User: The target is a heme-binding protein from Hyphomicrobiales.

Target sequence: MTLTLADANRVIAGAIEKAEQIGARMNIAVCDAGGRLLAFQRMDGAMWAGSFGSQGKAMASAAFGRPSGDLTPRADHPTLRGIAAAEGNHMFYGQGAVPIFRQGVLIGACGVGGGSAQEDEDCARAGVEKL

Starting antibody Fv, numbered sequentially along each chain: VH: QVQLVQSGAEVKKPGASVKVSCKASGYSLWSRPIHWVRQAPGQGLEWMGRIDPFYNMQKYAPRLQDRVTMTRDTSTSTVYMELSSLRSEDTAVYYCARLDLFLPNYWGQGTTVTVSS VL: DVVMTQSPLSLPVTLGQPASISCKSSQSVYDFFFGQHLNWFQQRPGQSPRRLIYEASSRDSGVPDRFSGSGSGTDFTLKISRVEAEDVGVYYCMQDRQDPPTFGQGTRLEIK

Predicted starting complex, target first:
């Protein structure tokens, strides 16, 4: 039960398709259940800073098994700040990533950065739907 | 307009099954779990289960898990709750609801199910 | 299952006076990451329930400020500072810290 590179590329293609439909330029990251990056693509014209946002949100989503936006209300709590610091400050507790499940088991996450918070999440979900 | 719209009232005999529908308008309702909660006449609220229609994942109340099934139809943005082996104690109003920790909650209008011999 | 116990179960109140409803859980509903998993719902006669309070003390959008929630761990309170005629109904607390989510028995608020 492992998320493959082929799976990750399908997710990214679906997220890009959605981004194009809404007129957004996005960064898309897919990580495994341990938060380790499997694939990343930046659309032409997307801002470079979104590469950190997409990857960091994917990592947070994988770490907690929830949409990364669920963490935002508590992002400044000492425990969440401490977890991010212990991880190396790459984790972002912002909306835009969702977990990937297979047969009820967490196998990874897809994170998107570059649009509004809801646009990012919509693109991530559109990507995950391609599996 | 964001809302949950349920199917109409049902009258059933003991031993039958009932399938109640809940149609979600708007993608935001479809992307998060939809819960089913019932209320017997004059009684409080009882959680029956939830379905995450995006992932097609379900969790049922242990007391009902042998009799309840929740399904989705993505083409119509509709979730269903089916309760089998009906008993008179299952007479209740059945609600679907989007219950989220921090996001707004939405409730369907309720579906009255009457089980009588 | 986490048992939610409300008191009183029946609450007659004079219009314009305060009301207070207690909810106790059989175990803590505190989550280190997400706070107090304690919600308050209002069900007016003939209507679907409506959430008033989430995370023990945060008012939902559109809820009048005469409603307030407080408490932590296992002991929670819903207060209405000045009861209005439209507040008649049944009030439920609910925990969603542990599956299954569970409701209190309900408190029926009536105008004397």

Expert: All structures and outcomes here are computed predictions, with no binding measurements behind them.

User: If the binder carries heavy L103F/light F33Y, does predicted binding get stronger?

Expert: Yes, it is predicted to strengthen, and this variant becomes the template, the best design so far. Heavy L103 has no lasting contact, whereas the larger F103 rests against target D70 and P73. Light Y33 keeps target F64, I83 and a backbone hydrogen bond to R74, but leaves T79 and L80. Heavy R32 also loses its salt bridge to target E121. The new packing may outweigh the losses, though this step cannot separate the replacements.

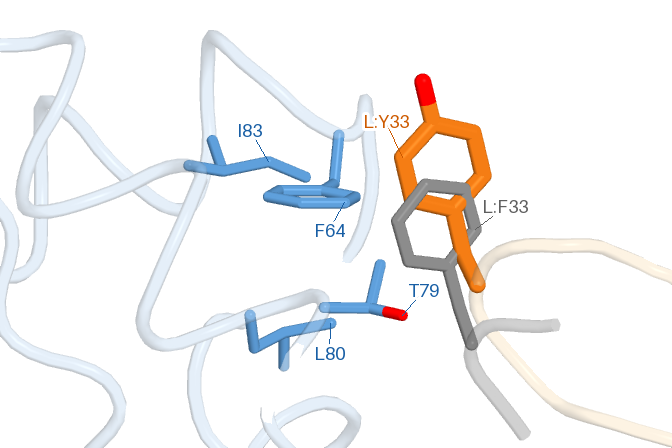
Light F33Y, old side chain gray and new orange, with target F64, T79, L80 and I83 in blue. These views use one predicted model apiece and draw its polar contacts as dashes; the discussion ignores those that don't recur across predictions.

User: Tell me whether heavy F54Y/Y55F affects modelled binding.

Expert: It seems to: modelled binding weakens sharply. In the template, heavy F54 lies against target R125, V128 and E129, while heavy Y55 touches target P99 and F101 and hydrogen-bonds to the P99 backbone. The variant cannot be placed reliably. Losing the Y55 hydroxyl is a possible cause, but either replacement could be responsible.

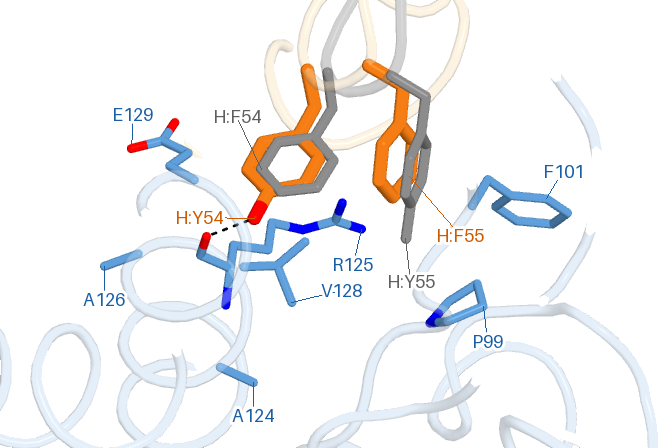
Heavy F54Y/Y55F with target P99, F101, R125, V128 and E129.

User: Assume heavy F54Y/light Y33P is introduced. Is binding predicted to drop?

Expert: Yes, it is predicted to drop, so the template stays. Heavy Y54 gains a hydrogen bond to the backbone of target R125 but loses V128. Light P33 keeps target F64 and the bond to R74, exchanging I83 for L80. Poorer nonpolar packing at either site could explain the decline.

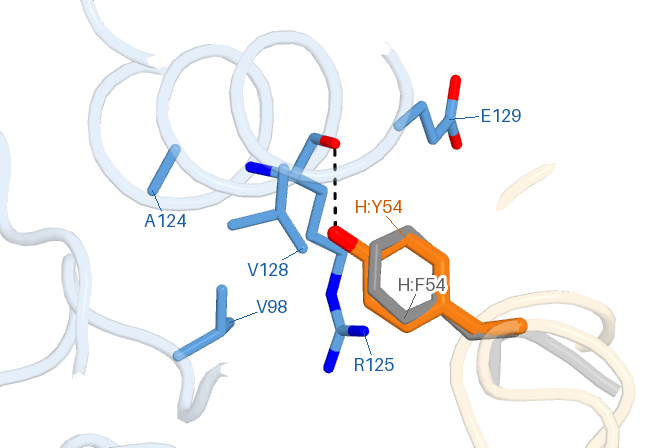
Heavy F54Y beside target R125, V128 and E129.

User: Is the heavy Y27R/light E55Q variant expected to bind worse?

Expert: No, it is expected to bind about equally, and neither replacement is kept. Heavy Y27 has no stable partner in the template, while R27 forms a salt bridge with target D122. Neutral light Q55 gives up the salt bridge to target R74 and only grazes it. The gain and loss may cancel.

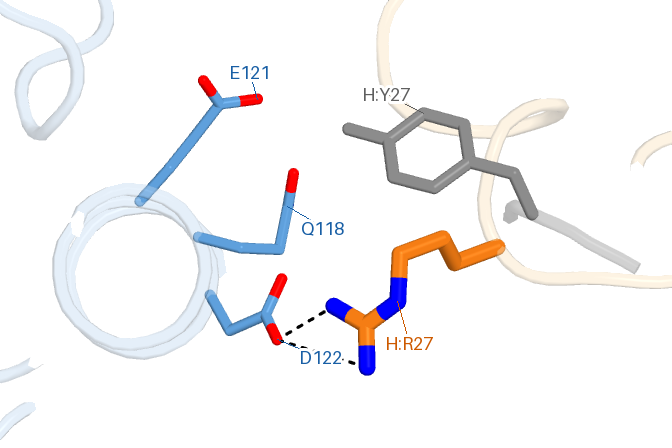
Heavy Y27R near target Q118, E121 and D122.

User: With light F32E, would computed binding get stronger?

Expert: Yes, computed binding strengthens, and light E32 joins the template. It touches target T79, as the phenylalanine does, and adds a hydrogen bond from its backbone to target R74. Light Y33 also regains target T79. A negative side chain plausibly suits the arginine's surroundings, although no salt bridge appears between them.

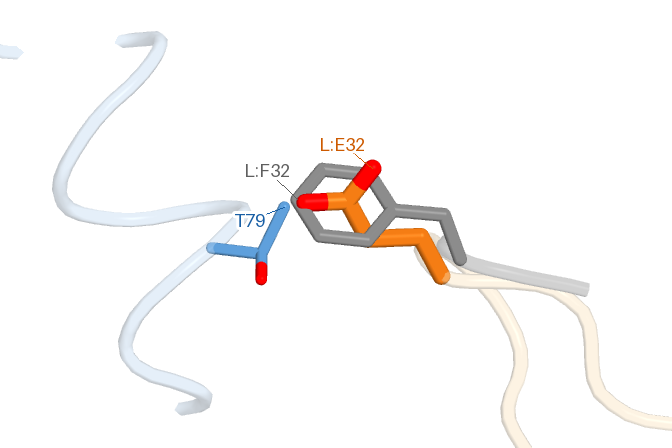
Light F32E next to target T79.

User: Does heavy Y55T affect predicted binding?

Expert: It appears to: predicted binding becomes much weaker. No dependable arrangement of the complex emerges. Threonine has a hydroxyl but is probably too short to reach the backbone of target P99, or to cover P99 and F101 as the tyrosine ring does.

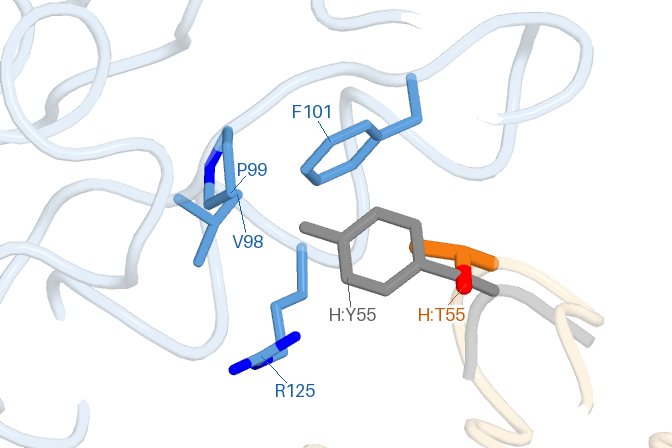
Heavy Y55T with target V98, P99, F101 and R125.

User: Suppose heavy Y55S/F103Y goes in. Is binding predicted to fall?

Expert: Yes, it is predicted to fall steeply. Serine removes the ring that meets target P99 and F101, while tyrosine adds a hydroxyl to the ring beside target D70. The binder's placement is too uncertain to read new contacts. The previous step makes heavy Y55S suspect, leaving the effect of F103Y unknown.

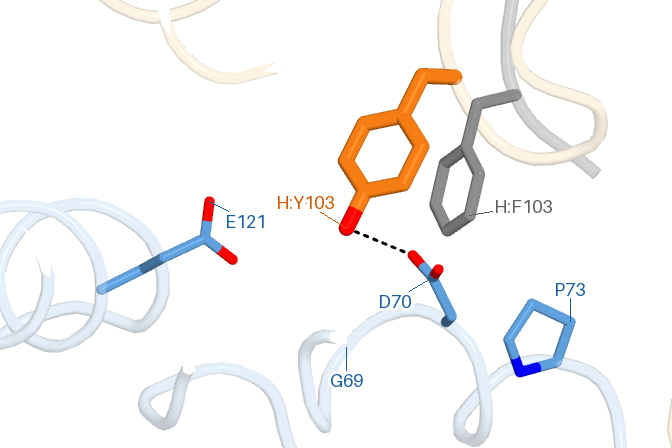
Heavy F103Y near target G69, D70, P73 and E121.

User: Is heavy Y27W/Y55W going to bind worse in the predictions?

Expert: Yes, predicted binding is far worse. In the template, heavy Y27 now touches target R125, and heavy Y55 retains its bond to target P99. The variant yields no trustworthy complex. Tryptophan is aromatic but bulkier and lacks tyrosine's hydroxyl, so it may fit heavy 55 poorly, though Y27W could contribute.

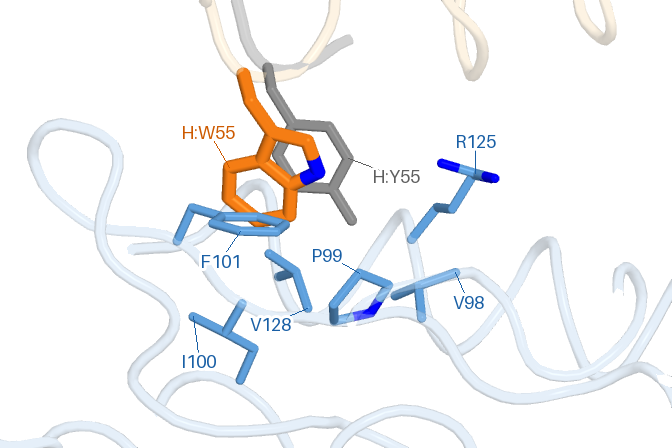
Heavy Y55W among target V98, P99, I100 and F101.

User: If the binder carries light Y33F, does modelled binding improve?

Expert: No, modelled binding stays about the same, and light Y33 remains. Both rings contact target F64, T79, L80 and I83, with the same backbone bond to R74. The hydroxyl seems dispensable on this largely nonpolar patch, which suggests that heavy L103F drives the gain in the first step.

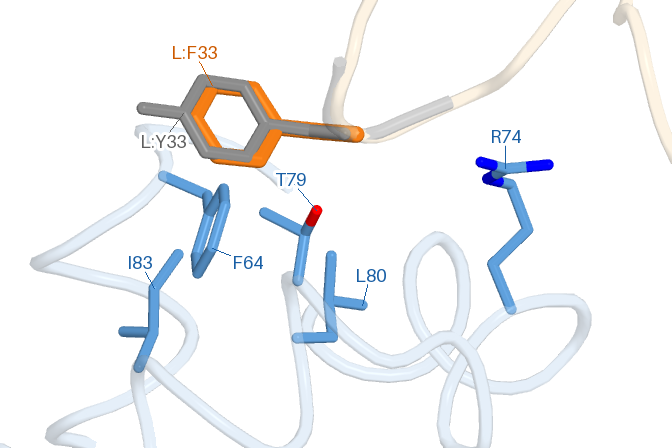
Light Y33F with target F64, R74, T79, L80 and I83.

User: Tell me whether heavy F54L/light E32F changes computed binding.

Expert: It seems to: computed binding weakens greatly. Heavy L54 still reaches target R125, V128 and E129, while light F32 keeps target T79 but loses the backbone bond to R74. Undoing the favorable light F32E probably costs something. Leucine may also fill its site less well than a flat ring, although the contacts do not show that.

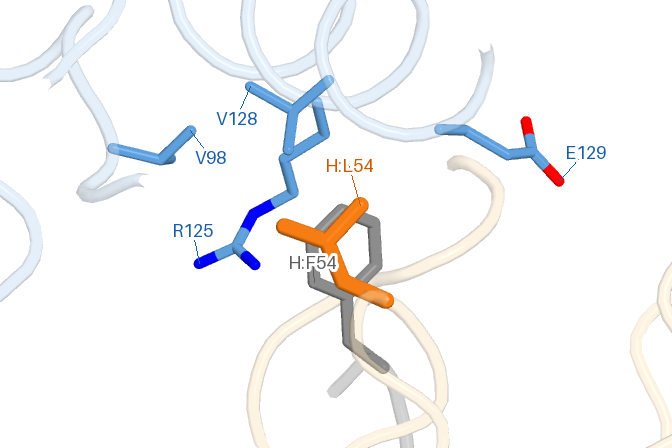
Heavy F54L beside target V98, R125, V128 and E129.

User: Assume heavy F54E is introduced alone. Is binding predicted to drop?

Expert: Yes, a large drop is predicted. The binder has no well-defined position on the target. Glutamate might seem a partner for target R125, but it removes the ring lying against R125, V128 and E129. Lost packing and repulsion from target E129 are plausible causes.

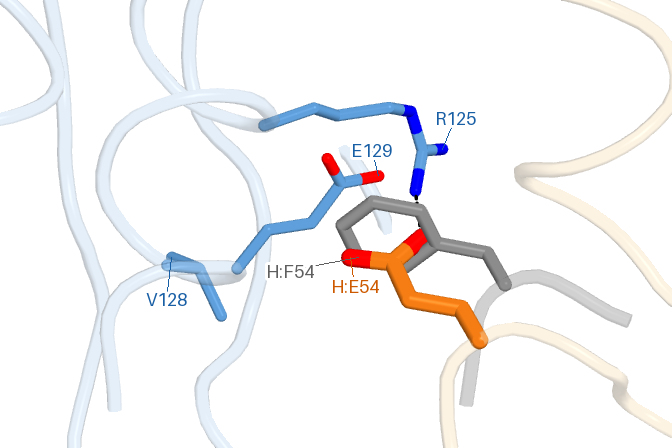
Heavy F54E with target R125, V128 and E129.

User: Is the heavy F102W/light D96S variant expected to bind worse?

Expert: No, it is expected to bind better, and both replacements enter the template. Heavy W102 lies against target P73 and R74, as F102 does, and light 96 makes no persistent contact before or after. Light F34 gains target D70, while light E55 loses its salt bridge to target R74. The broader ring may cover the proline and arginine better, or removing the aspartate may help indirectly; neither is tested alone.

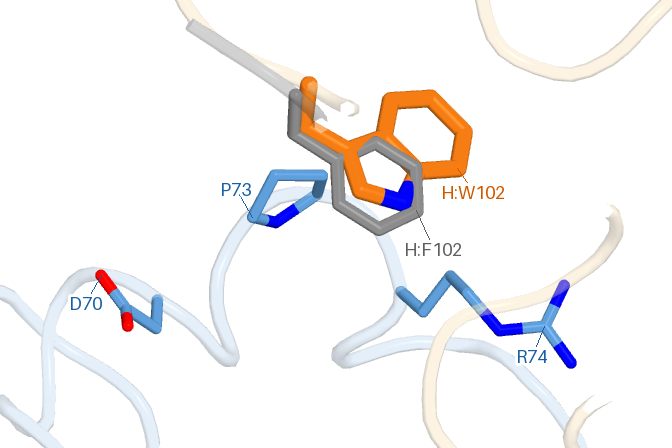
Heavy F102W near target D70, P73 and R74.

User: Would heavy S31W/W102V make predicted binding stronger?

Expert: No, it is predicted to weaken severely instead. Heavy W31 leans on target R125 but lacks the backbone hydrogen bond that S31 makes to it. Small heavy V102 scarcely reaches target P73 and loses R74, and light E32 loses its bond to target R74 too. Both the reduced packing and the missing bonds may matter.

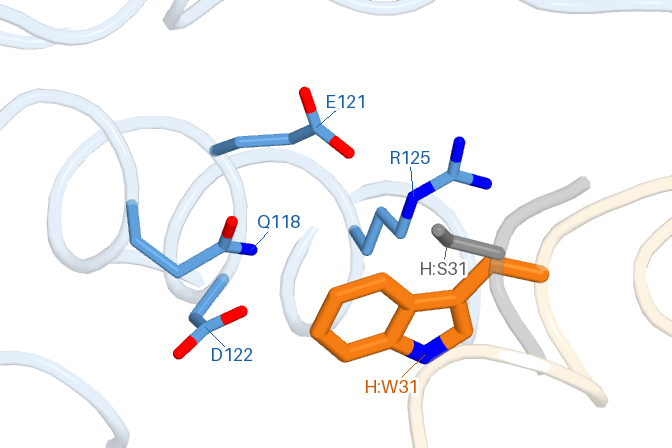
Heavy S31W with target Q118, E121, D122 and R125.

User: Does heavy F54W/light E55W affect modelled binding?

Expert: It appears to: modelled binding is much weaker, so the template stands. Heavy W54 keeps target R125, V128 and E129 and even adds a hydrogen bond to E129. Neither residue at light 55 holds a contact. Elsewhere, heavy F103 loses target P73 and light F34 loses target D70. The extra bulk may shift the interface, but the contacts do not explain so large a decline.

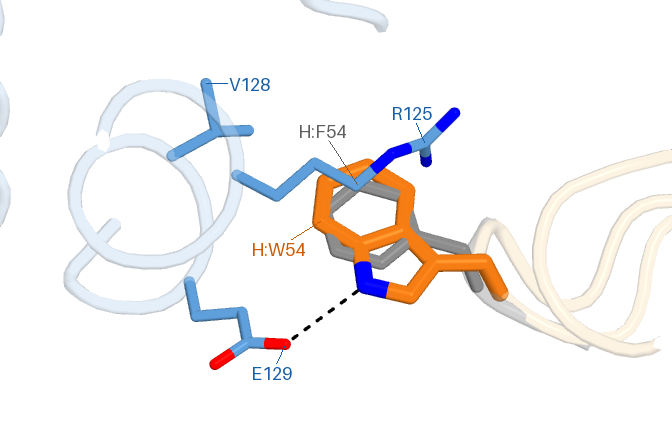
Heavy F54W beside target R125, V128 and E129.

User: Which design ranks best overall, and what does this target want from a binder?

Expert: The best carries heavy F102W/L103F and light F32E/F33Y/D96S. It is predicted to bind far better than the start, with a confidently modelled interface.

Final sequence: VH: QVQLVQSGAEVKKPGASVKVSCKASGYSLWSRPIHWVRQAPGQGLEWMGRIDPFYNMQKYAPRLQDRVTMTRDTSTSTVYMELSSLRSEDTAVYYCARLDLWFPNYWGQGTTVTVSS VL: DVVMTQSPLSLPVTLGQPASISCKSSQSVYDEYFGQHLNWFQQRPGQSPRRLIYEASSRDSGVPDRFSGSGSGTDFTLKISRVEAEDVGVYYCMQSRQDPPTFGQGTRLEIK

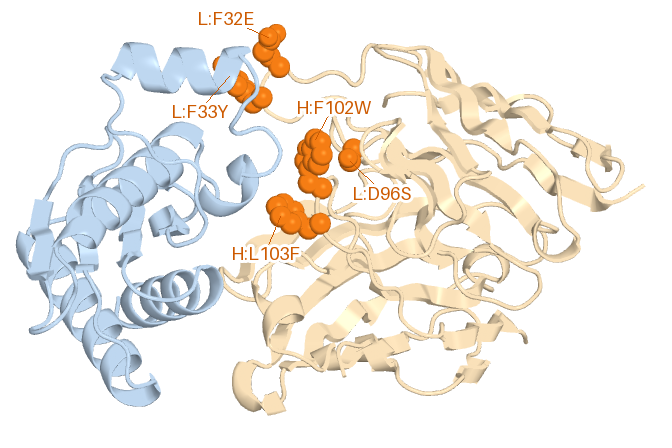
The whole final complex, target pale blue and binder pale orange, with side chains that differ from the start as orange spheres.

The predictions favor an interface built largely from aromatic rings. On the heavy chain, they prefer phenylalanine at 54, against target R125, V128 and E129, and tyrosine at 55, covering target P99 and F101 and bonding to the P99 backbone. Heavy W102 and F103 cover target D70, P73 and R74, though each arrives with a second replacement. Heavy S31 supplies a backbone bond to target R125, and heavy R32 a salt bridge to target D70.

On the light chain, they favor glutamate over phenylalanine at 32, near target R74 and T79. Either tyrosine or phenylalanine suits light 33, against target F64 and I83, while light F34 covers target R66, D70 and L71.

The predictions argue most directly against glutamate at heavy 54 and threonine at heavy 55. The other replacements tried at those positions, along with light Y33P, light E55W and heavy S31W/W102V, also look best avoided, although that evidence comes only from paired changes.